The starting design is a nanobody modelled against ArsR, a regulatory protein from the Bacillus cereus group, and it sits across a patch of helices, loops and strands. All structures and outcomes here are computed, and none is measured.

Target: MKNLEKYRGFADKLEDFADKLKIMAHPDRLRILNLLMEGDSKNGKQIYKELNMAQSTLSQHLTKLRMHQLIYGRRKGVEIYYDINDSLVCKVIGILSEDSSKKKAV

Starting design: QVQLQESGGGLVQPGGSLRLSCAASGFTFNTLRTSWVRQAPGEGREWVSSIYLGGGYIFYAKSVKGRFTIARDNVKNTLYLLMDSLKSDDTAVYYCAKYDVSEGPHSESWGQGTQVTVSS

Numbering is sequential along each chain. The binder's Leu32 in CDR1 and Tyr52 and Leu53 in CDR2 gather around target Cys90, while its Trp47 and Phe59 cover the target's Met37 to Asp40. Binder Arg33 forms a salt bridge with target Asp83. From CDR3, Tyr99 meets target Tyr72 and Asn85, and Glu108 pairs with target Arg74. Each substitution is made on the template, the best design so far.

Problem: Is p.Leu53Val predicted to bind less well than the starting design?

Solution: Yes, less well. Leucine rests against the target's helical Ser87, Cys90 and Lys91. Valine may be too short here, but it yields no reliable pose to inspect.

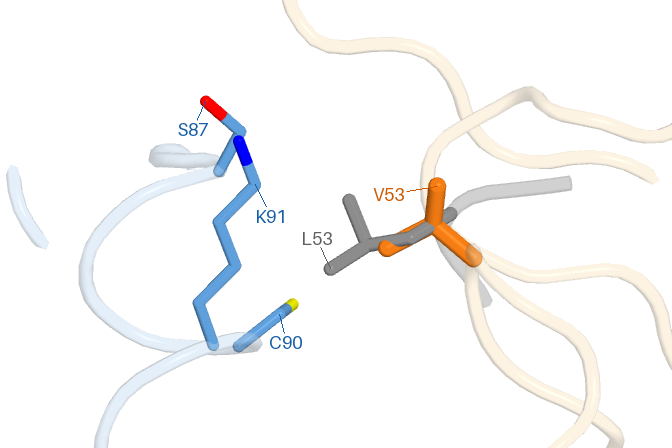
The p.Leu53Val site, with the old side chain gray, the new one orange, and target Ser87, Cys90 and Lys91 blue. In every panel, a dashed line is a polar contact in that particular model; the text follows the consensus of the predictions, so the two can differ.

Problem: With p.Leu32Asn, does the modelled binder hold on more firmly?

Solution: No, about as firmly as before. Polar asparagine gives up leucine's packing on target Asn85, Ser87 and Cys90. New hydrogen bonds, from binder Tyr99 and Val101 to the target backbone at Ile84 and Asp86, may compensate. The template stays.

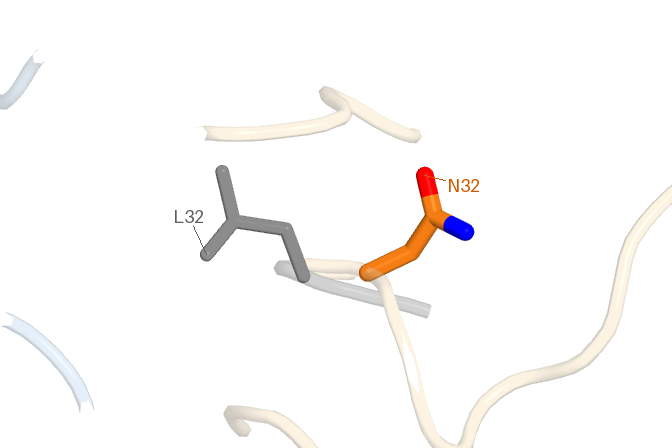
The p.Leu32Asn site, with the old binder laid onto the new pose.

Problem: What affinity change is expected for p.Tyr52Ala?

Solution: A large decrease. Tyrosine hydrogen-bonds to the backbone of target Met37 and packs against Met37 and Cys90. Alanine has neither ring nor hydroxyl, and the design cannot be placed with confidence.

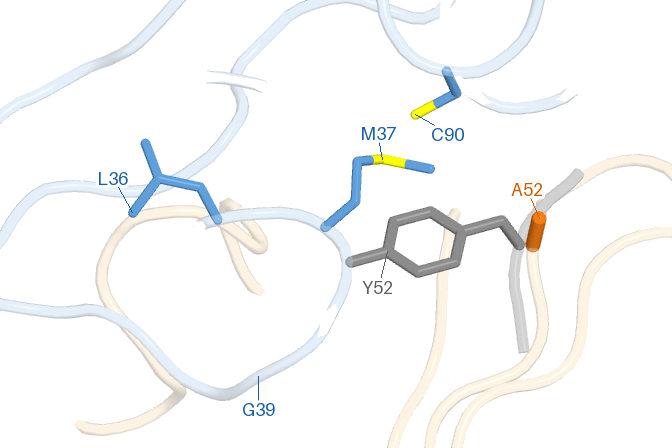
The p.Tyr52Ala variant laid onto the earlier pose, beside target Leu36, Met37, Gly39 and Cys90.

Problem: Is p.Tyr99Arg predicted to bind less well than the template?

Solution: No, better, and it becomes the template. Arginine keeps the contact with target Tyr72, trading tyrosine's packing and hydrogen bond at Asn85 for a salt bridge to Asp83 and a hydrogen bond to the Ile84 backbone. A long, positive side chain seems to suit this acidic spot.

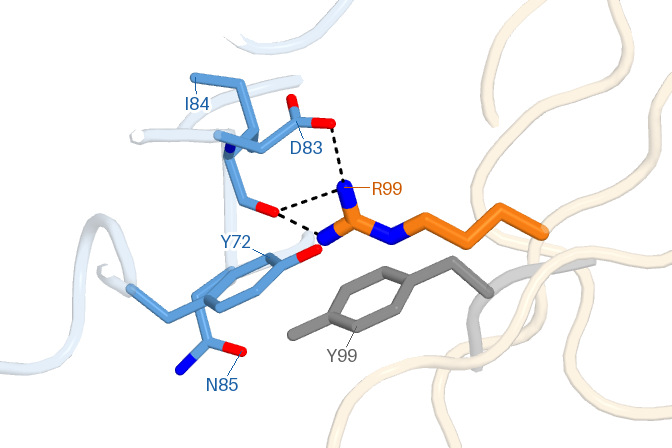
The p.Tyr99Arg site with target Tyr72, Asp83, Ile84 and Asn85.

Problem: Does p.Thr34Met give a firmer predicted hold?

Solution: No, about the same. Neither side chain at this CDR1 position steadily touches the target. Binder Leu32 gains target Ile84, while binder Leu53 loses Cys90 and Lys91. Threonine stays.

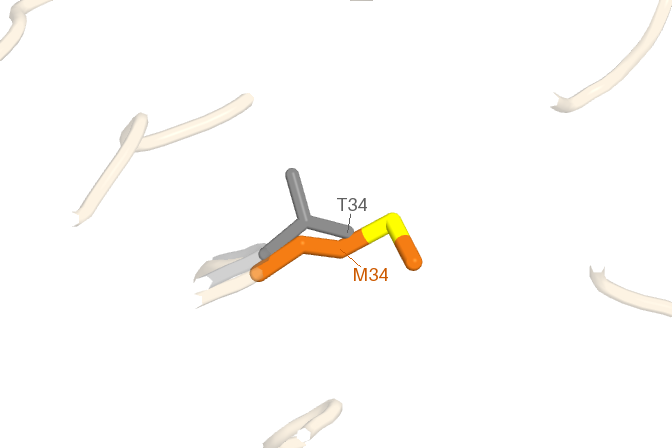
A close-up of p.Thr34Met, with no target residue near enough to draw.

Problem: What is the expected affinity change for p.Leu53Ile?

Solution: None to speak of. The pose shifts and isoleucine loses leucine's contacts with target Ser87, Cys90 and Lys91, while binder Val101 replaces Leu32 against Cys90. Those contacts seem replaceable, so their loss alone cannot explain valine's result.

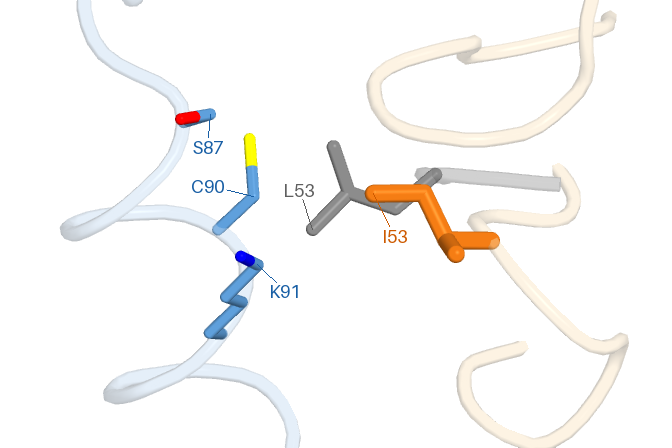
The p.Leu53Ile site with target Ser87, Cys90 and Lys91.

Problem: Is p.Leu32Gln computed to bind less well than the template?

Solution: No, about as well. Glutamine lets go of target Cys90, but in the shifted pose binder Val101 covers that residue and forms a backbone hydrogen bond with target Asp86, perhaps compensating again.

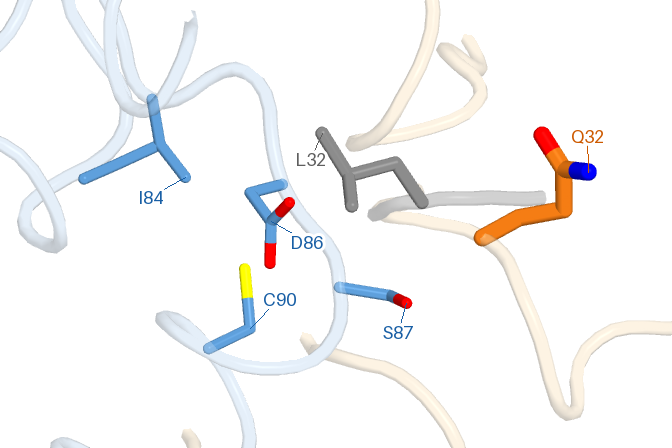
The p.Leu32Gln site with target Ile84, Asp86, Ser87 and Cys90.

Problem: With p.Tyr52Trp, is the binder predicted to hold on more firmly?

Solution: No, about as firmly. Tryptophan, another aromatic hydrogen-bond donor, preserves tyrosine's contacts and adds target Ile84. The pose shifts, and binder Arg33 swaps its salt bridge with target Asp83 for a hydrogen bond to the Gly39 backbone. Tyrosine stays.

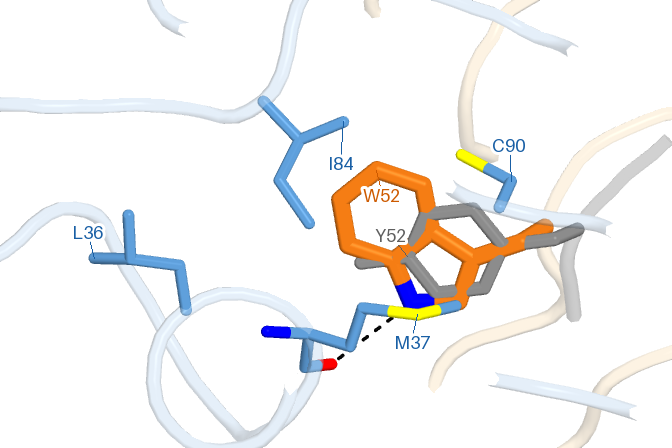
The p.Tyr52Trp site with target Leu36, Met37, Ile84 and Cys90.

Problem: How is affinity expected to change with p.Tyr52Leu?

Solution: It decreases, and no dependable pose emerges. Leucine is hydrophobic but lacks a flat ring and a donor for the target's Met37 backbone, which may account for the loss.

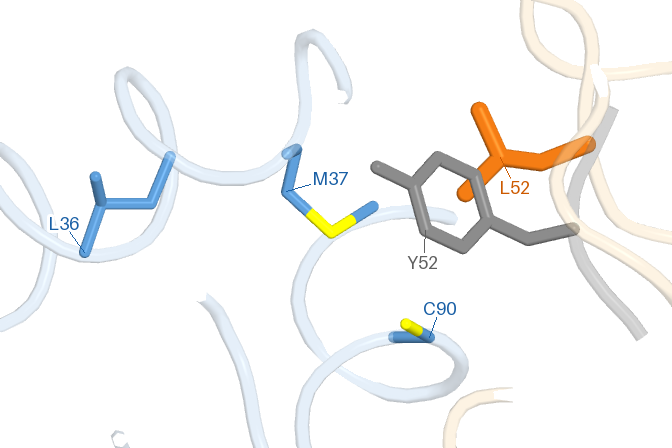
The p.Tyr52Leu site with target Leu36, Met37 and Cys90.

Problem: Is p.Phe29Ser predicted to bind less well than the template?

Solution: No, better, so Ser29 joins Arg99 in the template. Neither the bulky phenylalanine nor the small, polar serine makes steady contact with the target from this CDR1 position, so contacts do not explain the gain.

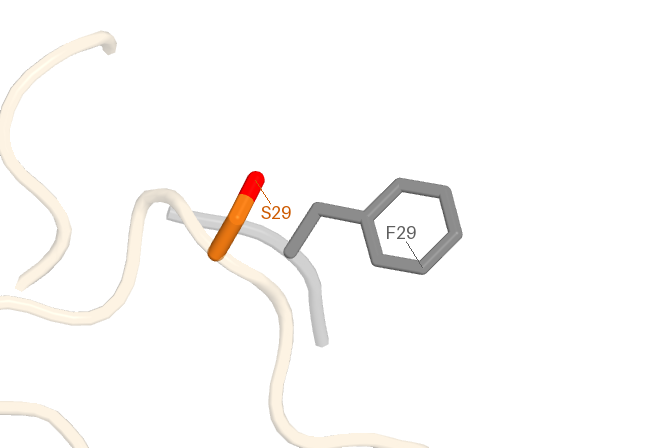
The p.Phe29Ser site, with the old binder laid onto the new pose.

Problem: Does p.Pro105Ile make the modelled hold firmer?

Solution: No, it is much as before. This CDR3 proline only grazes target Tyr72 and isoleucine makes no lasting contact, so little seems to be at stake.

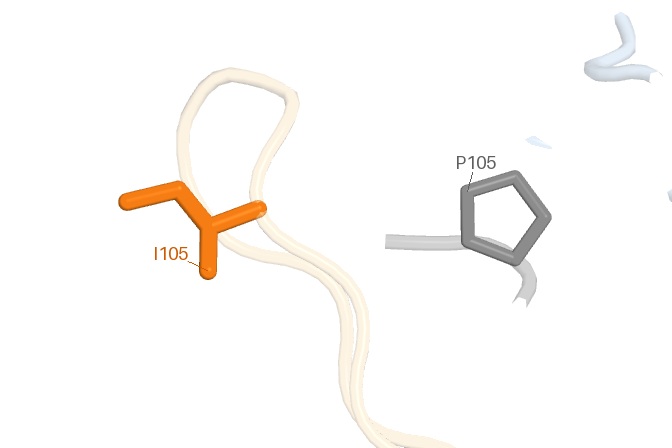
The p.Pro105Ile site, with the old binder overlaid on the new pose.

Problem: What affinity change is expected for p.His106Ser?

Solution: Essentially none. The CDR3 histidine lies against target Arg74, whereas the smaller serine just brushes Tyr72. Histidine's packing apparently adds little, and the template is unchanged.

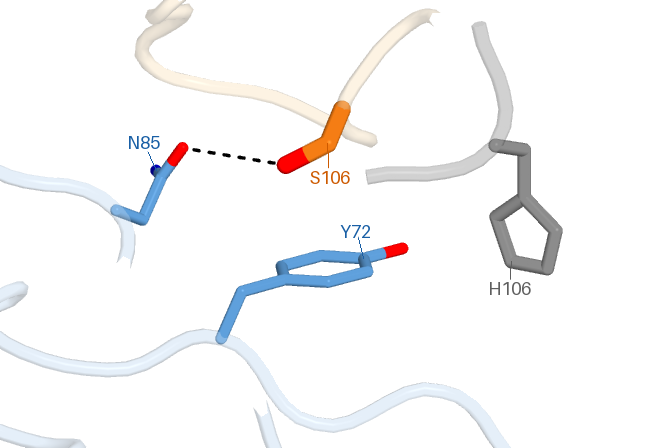
The p.His106Ser site with target Tyr72 and Asn85, the old binder laid onto the new pose.

Problem: Is p.Tyr52Ile predicted to bind less well than the template?

Solution: Yes, less well. Isoleucine still touches target Met37 and Cys90 but loses the hydrogen bond. In the shifted pose, binder Arg33 gains hydrogen bonds to the target backbone at Leu36, Met37 and Gly39, apparently without making up for the missing ring and donor.

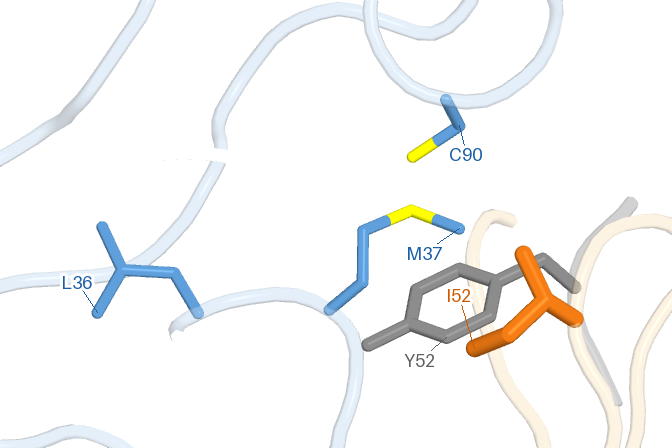
The p.Tyr52Ile site with target Leu36, Met37 and Cys90.

Problem: With p.Arg33Tyr, does the modelled binder hold on more firmly?

Solution: No, far less firmly, and without a trustworthy pose. Neutral tyrosine cannot replace arginine's salt bridge to target Asp83, which is probably part of the cost.

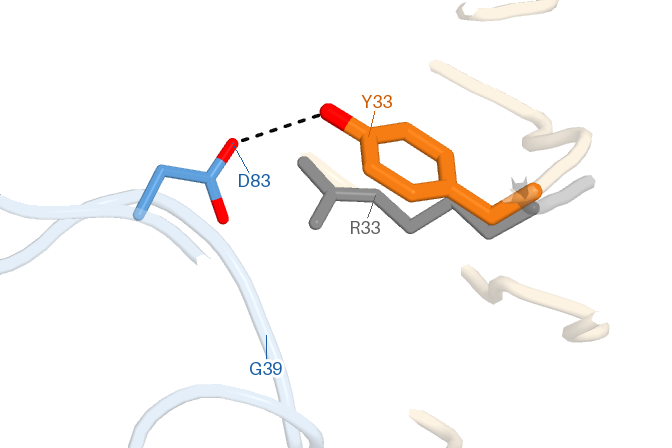
The p.Arg33Tyr site with target Gly39 and Asp83.

Problem: What affinity change is expected for p.Tyr52Trp now that the template carries Ser29?

Solution: Again, none of note. The pose shifts, but tryptophan keeps the hydrogen bond to target Met37 and packs against Met37, Ile84 and Cys90. Its extra bulk brings no evident benefit, and tyrosine stays.

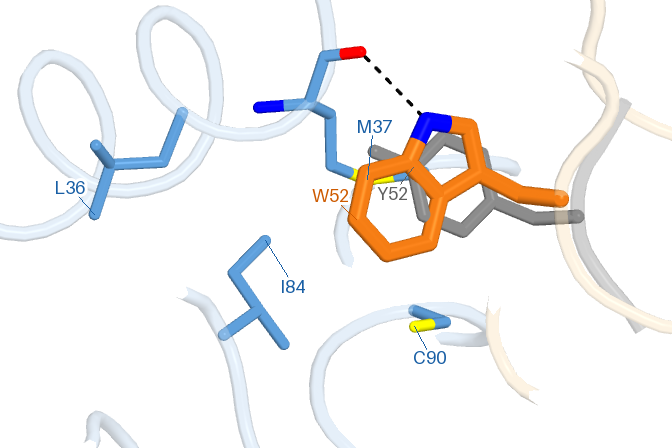
The p.Tyr52Trp substitution beside target Leu36, Met37, Ile84 and Cys90.

Problem: Is p.His106Pro computed to bind less well than the template?

Solution: No, better, and it is carried forward. Where histidine leans on target Arg74, proline packs against Tyr72 and its backbone hydrogen-bonds to Arg74. Since serine brings no gain, proline's rigid ring may be shaping the loop to fit these strand residues. The gain comes even though binder Glu108 now sits near the like-charged target Asp83.

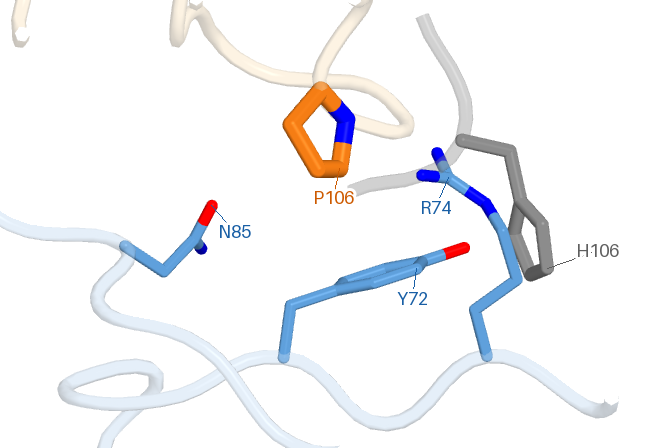
The p.His106Pro site with target Tyr72, Arg74 and Asn85, the old binder laid onto the new pose.

Problem: On this template, does p.Leu32Asn give a firmer predicted hold?

Solution: No, a far weaker one. Leucine now nestles against target Ile84, Ser87 and Cys90, while asparagine hardly reaches Cys90. The pose shifts, binder Arg33 trades target Asp83 for the Gly39 backbone, and binder Leu53 and Tyr57 lose some helix packing. Unlike before, Val101 gains nothing, which may explain why a once tolerated substitution is now costly.

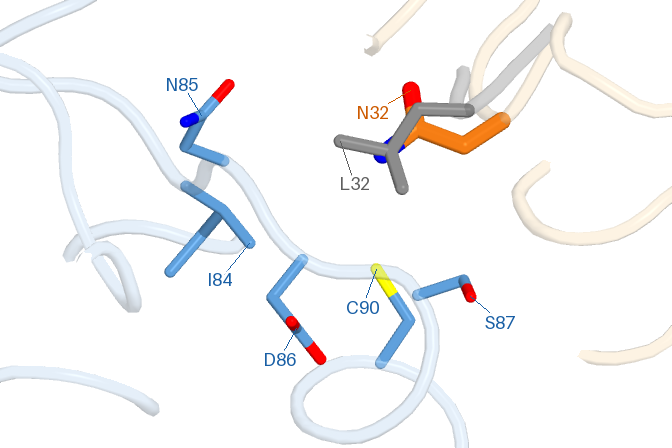
The p.Leu32Asn site with target Ile84, Asn85, Asp86, Ser87 and Cys90.

Problem: What is the expected affinity change for p.Arg33His?

Solution: A large decrease. Histidine, shorter and mostly neutral, loses the salt bridge to target Asp83 and finds no steady partner. New CDR3 contacts with target Asn85 and Asp86 do not appear to offset this.

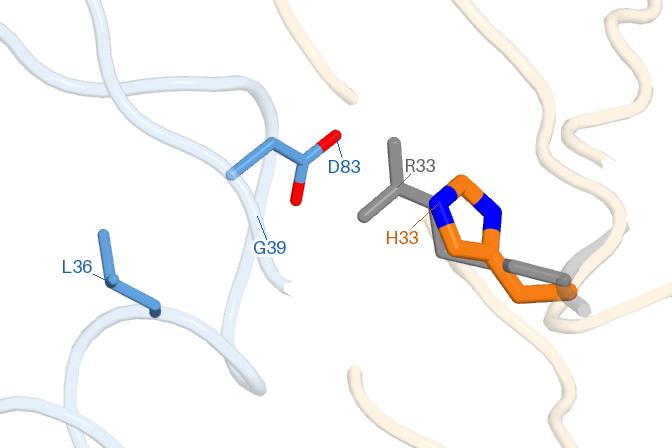
The p.Arg33His site with target Leu36, Gly39 and Asp83.

The best design is p.Phe29Ser + p.Tyr99Arg + p.His106Pro, predicted to bind far better than the start, through a confidently modelled interface.

Final design: QVQLQESGGGLVQPGGSLRLSCAASGFTSNTLRTSWVRQAPGEGREWVSSIYLGGGYIFYAKSVKGRFTIARDNVKNTLYLLMDSLKSDDTAVYYCAKRDVSEGPPSESWGQGTQVTVSS

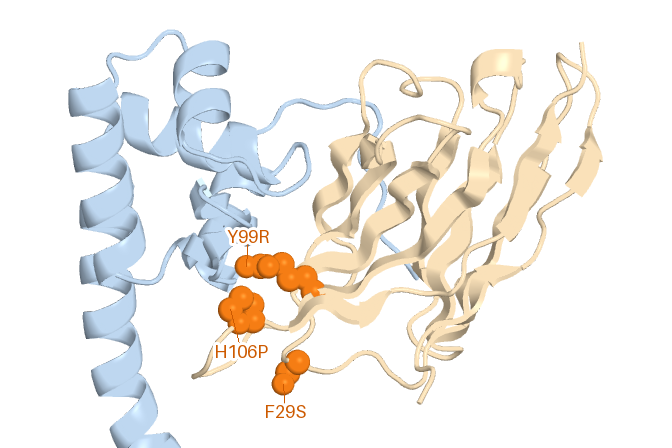
The final complex, with the target pale blue, the binder pale orange and the substituted side chains as orange spheres.

So what does this target want? Around its Met37 and Cys90, the predictions favor an aromatic hydrogen-bond donor at binder position 52, either tyrosine or tryptophan, flanked by leucine at 32 and leucine or isoleucine at 53. Near target Asp83 they favor arginine at both 33 and 99. Arg33 can exchange its salt bridge for a backbone hydrogen bond at no net cost in one design, so its reach and donor groups may matter alongside its charge. Against target Tyr72 and Arg74 they favor proline at 106, and serine at 29 helps for reasons the contacts leave open.

The predictions argue against alanine or branched aliphatic residues at 52, valine at 53, and tyrosine or histidine at 33. A polar residue at 32 is also a risk: earlier templates tolerate one, but asparagine sharply weakens predicted binding in the final design.